# A Nanobody Against a Mycobacterial DUF1330 Protein, One Variant at a Time

The target is a DUF1330 domain-containing protein from Mycobacteriaceae.

Target sequence: MTELPDISGALNDFPADAPVQMVNLLKFKEPDGLDSYLQYGAGVAPLLERAGAKVRYGGSMPAVLLGEEAKPWWDVILIVEYPTPAAFLEMVTSEEYAAVHVHRAAALERGELIATSNWPLTA

Starting nanobody, numbered sequentially along the chain: QVQLVESGGGLVQAGGSLRLSCAASGSLSSTYTAGWYRQAPGKQRELVAAIIFTGVTFYADSVKGRFTLSRDNAKNTVYLQMNSLKPEDTAVYYCNVIDSDRYWGQGTQVTVSS

Backbone model:
Amino acid sequence: MTELPDISGALNDFPADAPVQMVNLLKFKEPDGLDSYLQYGAGVAPLLERAGAKVRYGGSMPAVLLGEEAKPWWDVILIVEYPTPAAFLEMVTSEEYAAVHVHRAAALERGELIATSNWPLTA
Amino acid sequence: QVQLVESGGGLVQAGGSLRLSCAASGSLSSTYTAGWYRQAPGKQRELVAAIIFTGVTFYADSVKGRFTLSRDNAKNTVYLQMNSLKPEDTAVYYCNVIDSDRYWGQGTQVTVSS
Repeated sequence: MTELPDISGALNDFPADAPVQMVNLLKFKEPDGLDSYLQYGAGVAPLLERAGAKVRYGGSMPAVLLGEEAKPWWDVILIVEYPTPAAFLEMVTSEEYAAVHVHRAAALERGELIATSNWPLTA
Repeated sequence: QVQLVESGGGLVQAGGSLRLSCAASGSLSSTYTAGWYRQAPGKQRELVAAIIFTGVTFYADSVKGRFTLSRDNAKNTVYLQMNSLKPEDTAVYYCNVIDSDRYWGQGTQVTVSS
């Protein structure tokens, strides 16, 4: 059994020929988790370029202005857009990605990867 | 092979500012990660700030709001602007670049007097 979660099933409802936006919510292990994540970032960067992915937003220091919780559980948000769900799946199932993913796994106390699609706000 | 040349360290009074520079020589890809670490006497080296290829930056909690990391990709140079310096910022500051391999500068001393 691979340790890859059931990502392909979760993406079946997404349009196959449209971009998908991956929301990464990240909490780093202390004391060296961020360093491991930087190692992952350097290793994954050429794979992201090859897949046609673009980082659309990165944010840190989240604060809750409206809501029930005093603070989010995560330290950093990254929103990465892939041109199609298939482009994402090809990258994350590759041997090259598996070689760098160990650094991501070592970096995170907790992580979530959430797929979203454009919300068409106009006709 | 990449060599890193750091500059801009020195002695400064508390509340003052310094700007550190790290110029990379040699070939870097367009996707390198760069940052600054520091080590104070008797303490472990800690990450101060880092920037990944997308421009996203990360900062240690102790320096947020006071330090700003930036990068000039045309010059393969990374800058650390340090404002509102405190005596506890006294350390040797090391530049770090990650591209295929991890590279380190030799360090530049920053000393903040009260």

Everything said here about structures, and about stronger or weaker binding, comes from a structure prediction model, not from a laboratory test.

## CDR2 and the tip of CDR3

The first variant is Thr54Ser/Val56Ile/Ser100Pro, with two replacements in the CDR2 loop and one in CDR3. In this variant, the predicted bond with the target is stronger than in the starting design. Ser54 still rests against the target's Val55, as Thr54 did. At position 56 the contact moves from the target's Leu78 to its Gly58. Ser100 had no steady partner, whereas Pro100 makes a hydrogen bond through its own backbone to the target's Gln39. Phe53 also gains contact with Val55, while Ser30 loses its hydrogen bond to Glu49. The larger nonpolar Ile56 and the new hydrogen bond may both help, but the three replacements cannot be separated. All three are carried forward.

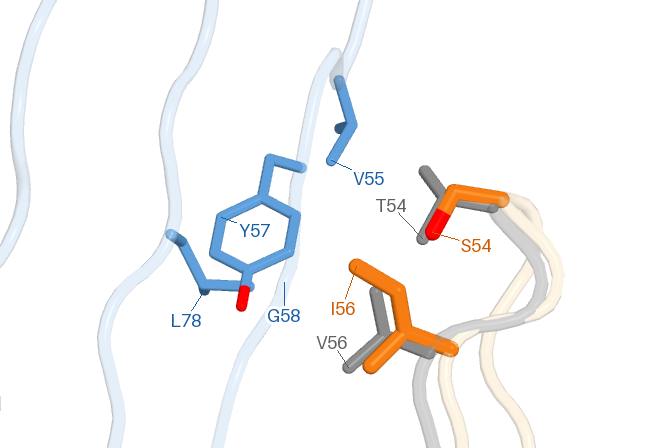
Val56Ile and Thr54Ser on the binder, with the old side chains in gray, the new ones in orange, and the target's Val55, Tyr57, Gly58 and Leu78 in blue. Throughout, dashed lines are the polar contacts of just the one model drawn; the discussion ignores those that don't recur across predictions.

The next variant, Phe53Arg/Ser54Leu/Ile98Asn, changes two CDR2 residues and one in CDR3. Its predicted effect on target engagement is a reduction relative to the best design so far. Phe53 had lain against the target's Ala45, Leu48 and Val55; Arg53 keeps only Val55. Leu54 finds no steady contact, and Asn98 has only loose contact with Leu38, Gln39 and Ala42, where Ile98 packed firmly. Phe58 loses Leu38, and Pro100 loses its hydrogen bond to Gln39. Thr33 does gain a side-chain hydrogen bond to the backbone of Leu38, plus contacts with Gly41 and Ala42. A likely reason for the loss is that a charged and a polar side chain replace nonpolar ones on a largely nonpolar surface. The best design stays as it was.

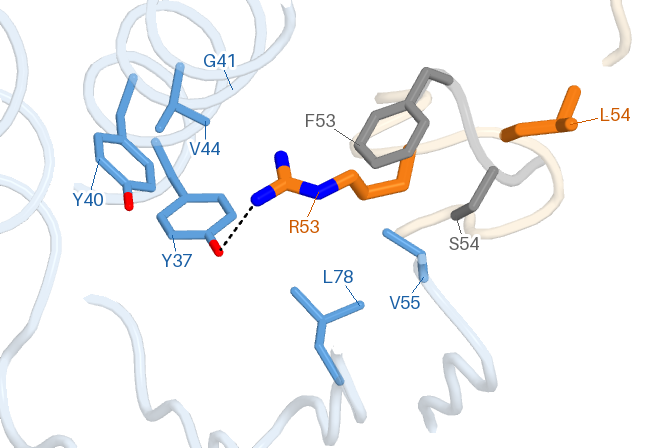
Phe53Arg and Ser54Leu, with the old binder laid onto the new pose, near the target's Tyr37, Tyr40, Gly41, Val44, Val55 and Leu78.

Now take Thr31Met/Ile56Leu/Arg102Tyr, which touches all three CDR loops. If these replacements are made, the binder is expected to bind the target far worse. In the best design so far, Thr31 packs against the target's Ala45 and Ile56 against Gly58. Arg102 forms a salt bridge with Asp35, and its side chain also hydrogen-bonds to that residue's backbone and to Gln39. For the variant, the model settles on no reliable placement, so there are no new contacts to compare. Tyrosine carries no positive charge and cannot replace the salt bridge, which may contribute, though the other two replacements could matter as well. None is kept.

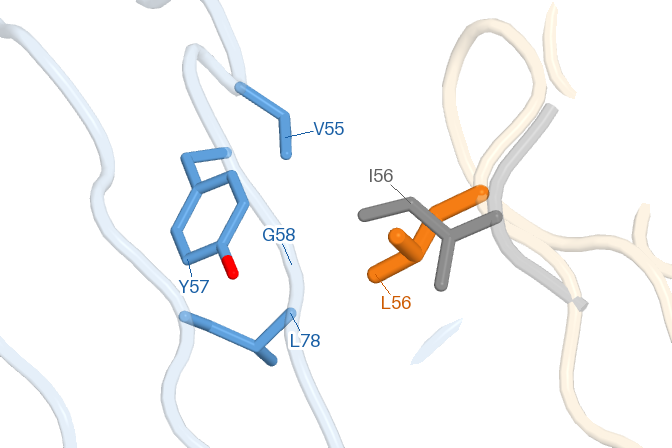
Ile56Leu on the binder, beside the target's Val55, Tyr57, Gly58 and Leu78.

## Positions 98, 102 and 58

Ile98Leu is a single replacement in CDR3, exchanging one branched nonpolar side chain for another. The variant is predicted to bind about as strongly as the best design so far. Ile98 touches the target's Leu38, Gln39 and Ala42; Leu98 holds only Leu38. Elsewhere, Thr31 reaches Pro46, Ile56 reaches Val55 and Pro100 reaches Ala42, while Thr33 lets go of Leu38. The similar size and nonpolar character of the two side chains may explain the small effect. The design keeps Ile98.

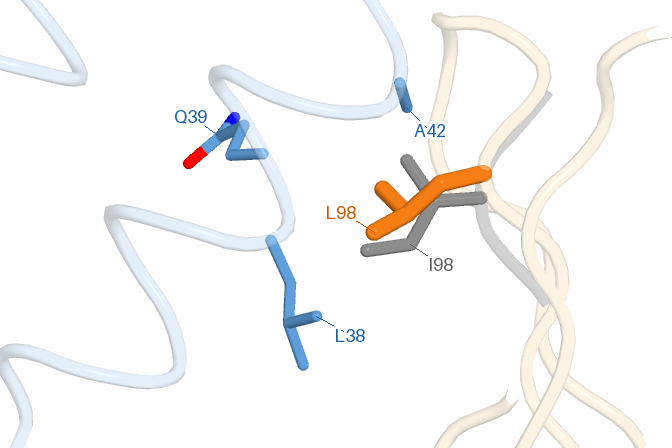
Ile98Leu on the binder, with the target's Leu38, Gln39 and Ala42.

Arg102His changes another CDR3 residue, again on its own. Against the best design so far, it is predicted to leave a poorer binder. His102 keeps the hydrogen bond to the target's Gln39, but both interactions with Asp35 disappear: the salt bridge and the side-chain hydrogen bond to its backbone. Histidine is mostly neutral near neutral pH, so it is probably a weak substitute for arginine opposite an acidic residue. Arg102 stays.

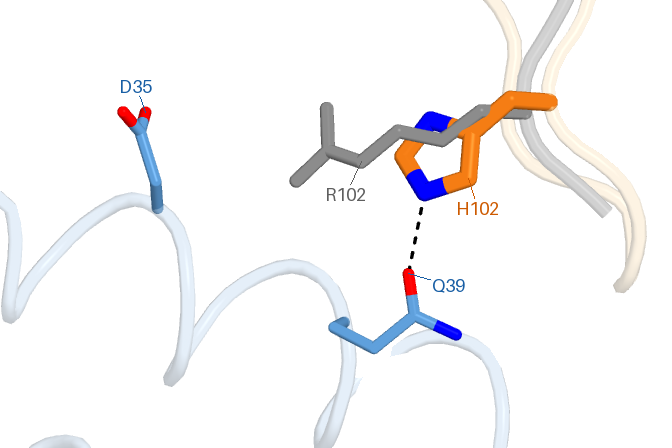
Arg102His on the binder, with the target's Asp35 and Gln39.

Phe58Leu trims an aromatic side chain at the end of CDR2. Bottom line on this replacement: predicted binding is about the same. Phe58 packs against the target's Leu34, Leu38 and Val76, whereas Leu58 only grazes the two leucines. Neighboring contacts shift too. Thr33 trades Leu38 for Ala42, Ile52 picks up Leu38, and Phe53 trades Ala45 for the target's Tyr37. Ser54 loses Val55. The gains may offset the thinner contact at position 58. The best design is unchanged, with Phe58 in place.

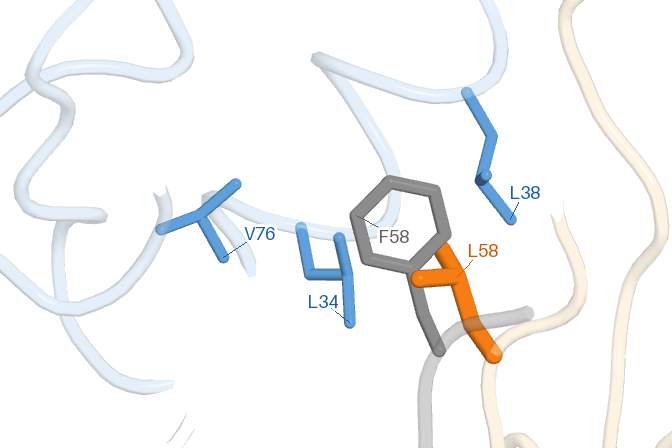
Phe58Leu on the binder, near the target's Leu34, Leu38 and Val76.

## Positions 33, 53 and 54

Thr33Val/Phe53Glu pairs a CDR1 replacement with one in CDR2. In this variant, the bond with the target is predicted to be about as strong as in the best design so far. Val33 keeps the contact with the target's Leu38 and adds Ala42. Glu53 keeps Ala45 but gives up Leu48 and Val55. Perhaps the nonpolar Val33 compensates for a charged residue placed among nonpolar ones, but the pair was not split, so this remains a guess. Neither replacement is carried forward.

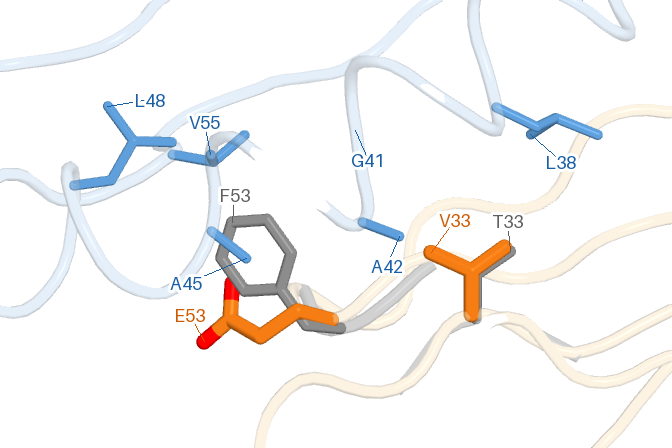
Phe53Glu and Thr33Val on the binder, around the target's Leu38, Gly41, Ala42, Ala45, Leu48 and Val55.

Ser54Lys puts a long, positively charged side chain into CDR2. Its predicted effect on target engagement is an improvement over the best design so far. Ser54 had only rested against the target's Val55; Lys54 leaves that residue and forms a salt bridge with Glu49. Thr33 also gains Ala42, and Phe53 gains Gly41 and Val44. Opposite charges meeting at Glu49 are the likeliest reason, and here no other replacement clouds the reading. Lys54 is carried forward.

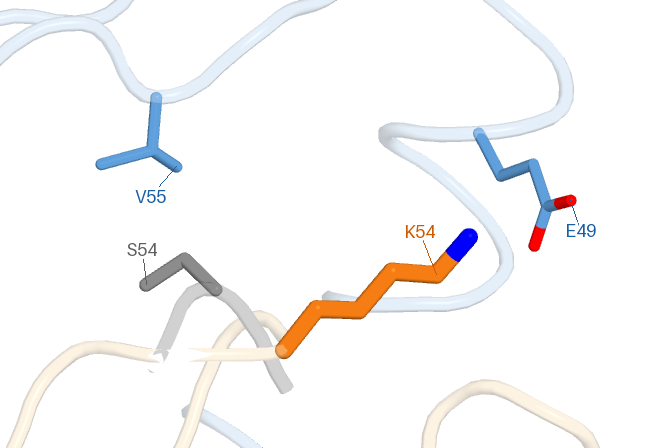
Ser54Lys on the binder, with the target's Glu49 and Val55.

Phe53Ile swaps the aromatic ring in CDR2 for a smaller, branched nonpolar side chain. If it is made, the binder is expected to bind the target worse. Phe53 now touches five target residues, Gly41, Val44, Ala45, Leu48 and Val55, and Ile53 keeps only Val55. Ile52 gains Leu38, but Arg102 loses its salt bridge with Asp35. Isoleucine is nonpolar too, so the shortfall probably lies in its smaller size. Phe53 remains.

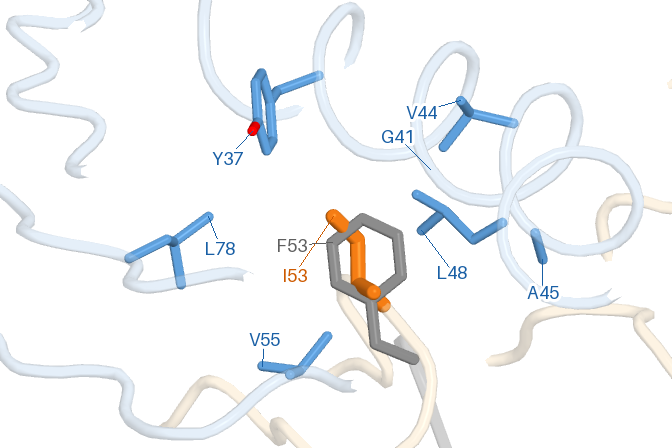
Phe53Ile on the binder, with the target's Tyr37, Gly41, Val44, Ala45, Leu48, Val55 and Leu78.

## CDR2 combined with CDR3

Phe53Leu/Phe58Leu/Pro100Arg replaces both CDR2 phenylalanines and the CDR3 proline. This variant is predicted to bind the target more weakly than the best design so far. Leu53 keeps the target's Gly41, Ala45 and Val55 but loses Val44 and Leu48. Leu58 keeps Leu34 and loses Leu38, which Ile52 now touches instead. Arg100 has no steady contact, so the backbone hydrogen bond to Gln39 is gone. Phe58Leu alone made little predicted difference in an earlier background, which hints that the other two replacements matter more, without showing which. All three are dropped.

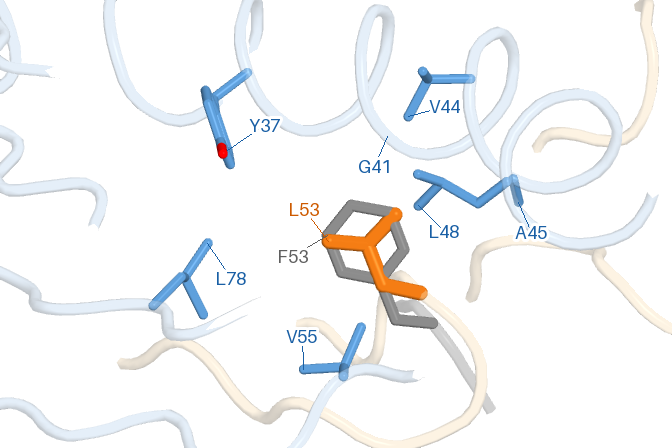
Phe53Leu on the binder, with the target's Tyr37, Gly41, Val44, Ala45, Leu48, Val55 and Leu78.

Phe53Asn tests a small polar side chain at position 53, by itself. Against the best design so far, it is predicted to leave a much poorer binder. Where Phe53 packs against five target residues, Asn53 makes only faint contact with three of them, Gly41, Ala45 and Val55. Asparagine is both smaller than phenylalanine and polar, probably a poor match for a mostly nonpolar surface. The design keeps Phe53.

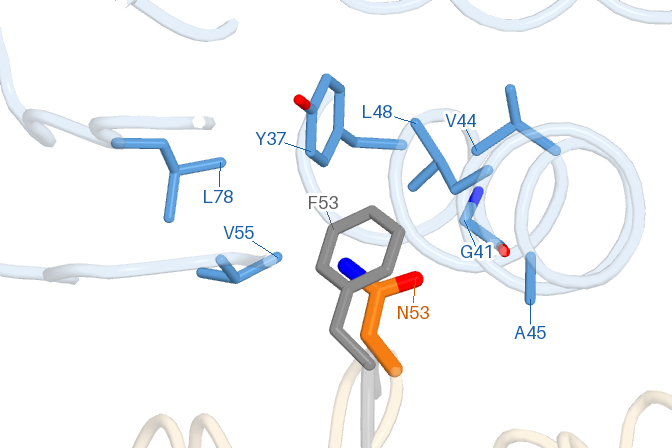
Phe53Asn on the binder, with the target's Tyr37, Gly41, Val44, Ala45, Leu48, Val55 and Leu78.

Ile56Lys/Ile98Thr/Arg102Gly alters one CDR2 and two CDR3 positions. Bottom line on this combination: much poorer predicted binding. Before the change, Ile56 packs against the target's Val55, Ile98 against Leu38, Gln39 and Ala42, and Arg102 pairs with Asp35. Afterward, the model offers no pose worth trusting. Glycine has no side chain with which to form the salt bridge, and that loss may be part of the cause, but the three effects cannot be told apart. The best design stands.

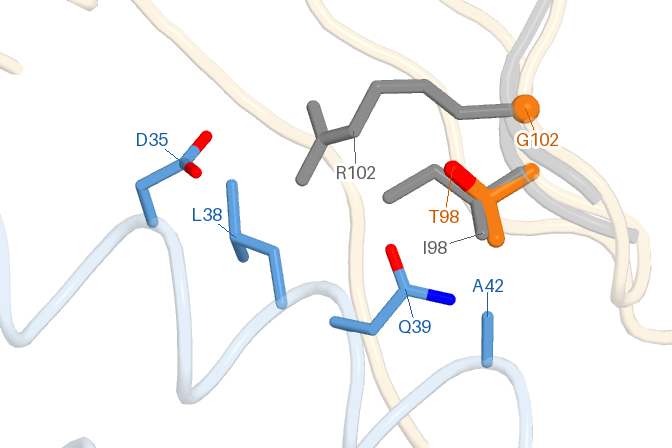
Ile98Thr and Arg102Gly, with the variant laid onto the earlier design's pose, near the target's Asp35, Leu38, Gln39 and Ala42.

Phe53Tyr/Arg102His keeps an aromatic ring at position 53 and revisits histidine at 102. In this variant, the predicted bond with the target is far weaker than in the best design so far. Tyr53 holds the target's Val44, Leu48 and Val55 but loses Gly41 and Ala45. His102 hydrogen-bonds to and packs against Gln39, yet the salt bridge with Asp35 is lost, as is Pro100's backbone hydrogen bond to Gln39. Losing the charge pair probably hurts, since Arg102His alone was already predicted to be worse; how much Tyr53 adds is unclear. Neither is kept.

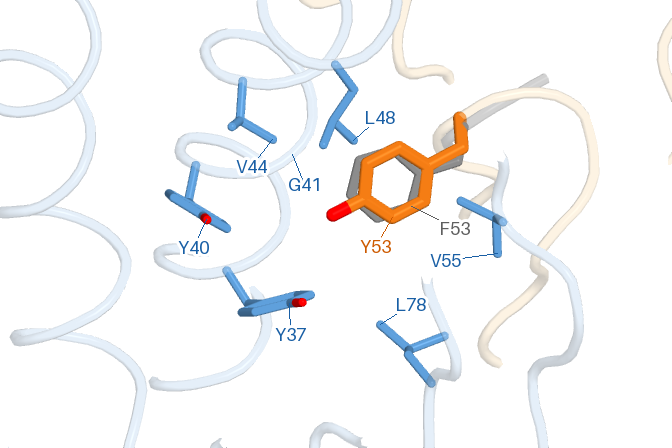
Phe53Tyr on the binder, with the target's Tyr37, Tyr40, Gly41, Val44, Leu48, Val55 and Leu78.

## The middle of CDR2

Ala50Val adds bulk at the start of CDR2. Its predicted effect on target engagement is a reduction relative to the best design so far. Val50 still packs against the target's Leu38, just as Ala50 did, so the differences lie around it. Leu47 loses both Leu34 and Leu38, and Phe58 trades Leu34 for Ser60. Ile52 gains Leu38 and Gly41. The extra size may push neighboring residues out of place. Ala50 stays.

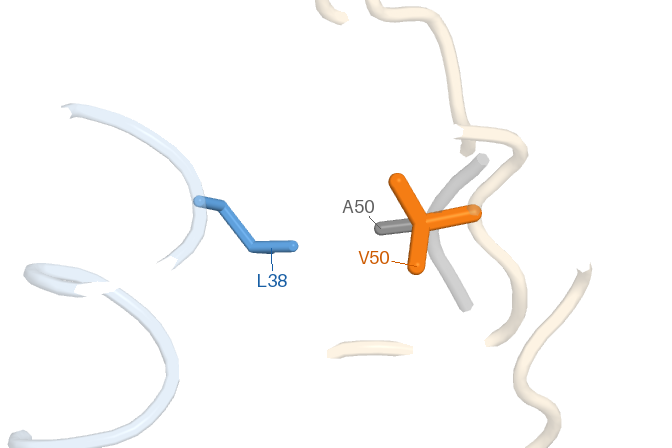
Ala50Val on the binder, against the target's Leu38.

Phe53His places a smaller, more polar ring at position 53. If it is made, the binder is expected to bind the target far worse. His53 keeps only Val55 of the five target residues that Phe53 touches. Thr33 loses Ala42, and Lys54 loses its salt bridge with Glu49. Histidine's polarity probably suits this nonpolar surface poorly. Phe53 is retained.

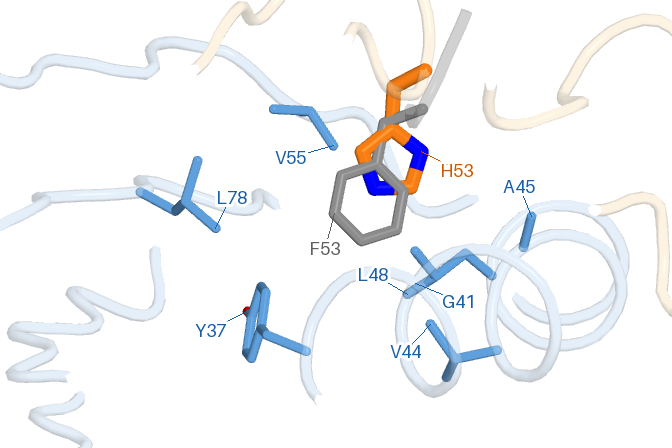
Phe53His on the binder, with the target's Tyr37, Gly41, Val44, Ala45, Leu48, Val55 and Leu78.

Phe53Leu/Phe58Glu changes both CDR2 phenylalanines again, this time with an acidic residue at 58. The variant is predicted to bind the target far more weakly than the best design so far. Leu53 keeps only the target's Gly41, and Glu58 keeps Leu34 but not Leu38. Ile52 gains Leu38, while Thr33 loses Ala42 and Ile56 loses Val55. A negative charge beside the target's leucines is a plausible cause, though Leu53 may share the blame to an unknown degree. Both replacements are set aside.

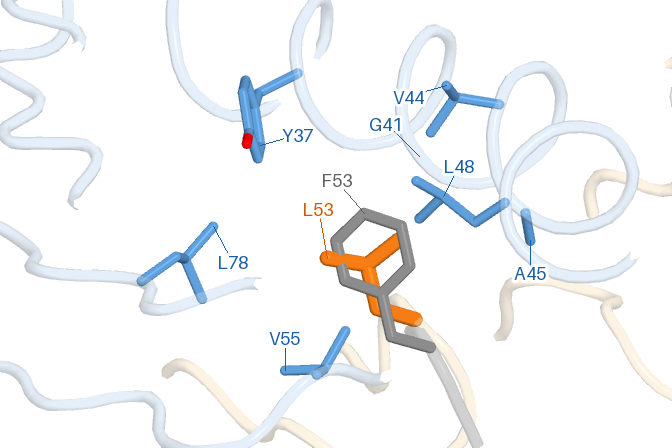
Phe53Leu on the binder, with the target's Tyr37, Gly41, Val44, Ala45, Leu48, Val55 and Leu78.

## CDR1 and its neighbors

Thr31Ser/Pro100His joins a small trim in CDR1 to a ring swap in CDR3. Against the best design so far, it is predicted to leave a poorer binder. Thr31 packs against the target's Ala45; Ser31 makes only slight contact with Ala45 and Pro46. His100 has no steady contact, and the backbone hydrogen bond that Pro100 makes to Gln39 is lost. That missing bond may account for part of the drop, but the two replacements were not separated. Neither is carried forward.

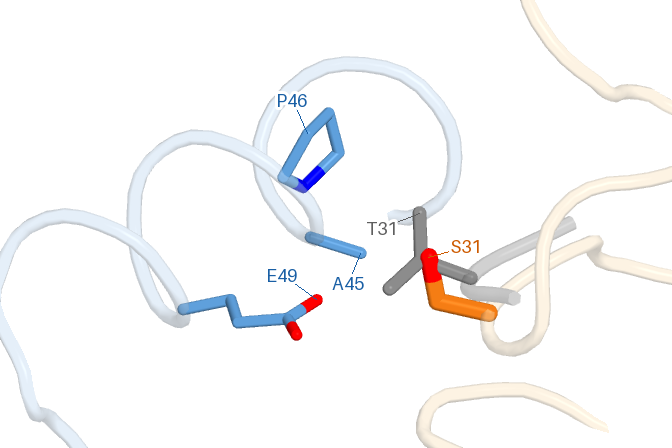
Thr31Ser on the binder, with the target's Ala45, Pro46 and Glu49.

Thr33Val/Gly55Asp brings valine back to position 33, now alongside an acidic residue in CDR2. Bottom line on this pair: improved predicted binding. Val33 keeps Thr33's packing against the target's Leu38 and Ala42, though it gives up the side-chain hydrogen bond to Ala42's backbone. Asp55 touches nothing steadily, and neither did Gly55. Thr31 gains Glu49, and Ile52 gains Leu38 and Gly41. Valine's nonpolar side chain may suit its nonpolar neighbors, but the contacts do not explain what Asp55 contributes, if anything. Both replacements are carried forward.

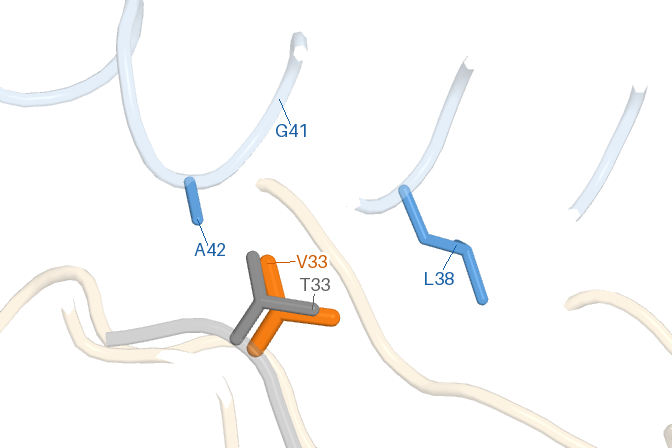
Thr33Val on the binder, with the target's Leu38, Gly41 and Ala42.

## The whole complex

That last variant is the overall best. It differs from the starting nanobody by Thr33Val, Thr54Lys, Gly55Asp, Val56Ile and Ser100Pro, and it is predicted to bind far better than the start.

Best design: QVQLVESGGGLVQAGGSLRLSCAASGSLSSTYVAGWYRQAPGKQRELVAAIIFKDITFYADSVKGRFTLSRDNAKNTVYLQMNSLKPEDTAVYYCNVIDPDRYWGQGTQVTVSS

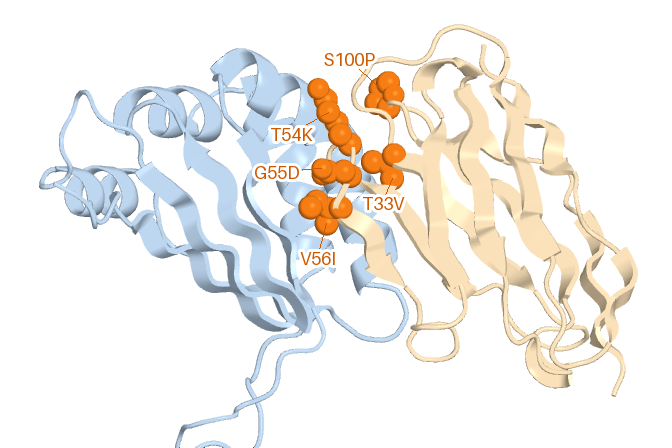
The whole complex, with the target in pale blue, the binder in pale orange, and the side chains that differ from the start shown as orange spheres.

## What this target wants from a binder

The predictions favor a nonpolar center flanked by positive charges. Position 53 is the clearest case. Phenylalanine sits among the target's Gly41, Val44, Ala45, Leu48 and Val55, and isoleucine, asparagine and histidine, each tried alone, are all predicted to do worse. Leucine and tyrosine appear only in combinations predicted to be weaker. Glutamate held level once, paired with Val33 and before Lys54 was present, so its own effect is unknown.

Two positions call for positive charge. Arg102 pairs with the target's Asp35, and histidine alone is predicted to be a poorer substitute. Lys54 pairs with Glu49, a predicted gain that a single replacement isolates.

Around these, the predictions favor nonpolar side chains of fitting size. At 98, isoleucine and leucine are about equal, while asparagine and threonine appear only in losing combinations. At 58, leucine alone matches phenylalanine, and glutamate belongs to a pair predicted to be much weaker. Position 50 favors the small alanine over valine. Isoleucine at 56 and valine at 33 belong to improved designs, but always with partners, so their individual value is less certain.

Pro100 also arrived in a group. Its backbone hydrogen bond to Gln39 is absent from both combinations that replace it, each predicted to be weaker, which is suggestive rather than conclusive. Asp55 has no contact to justify it as a rule.

What to avoid follows from this: polar or undersized side chains at 53, loss of the positive charge at 102, and added bulk at 50. Acidic or polar residues elsewhere in the nonpolar center also look risky, though there the evidence comes from combined replacements.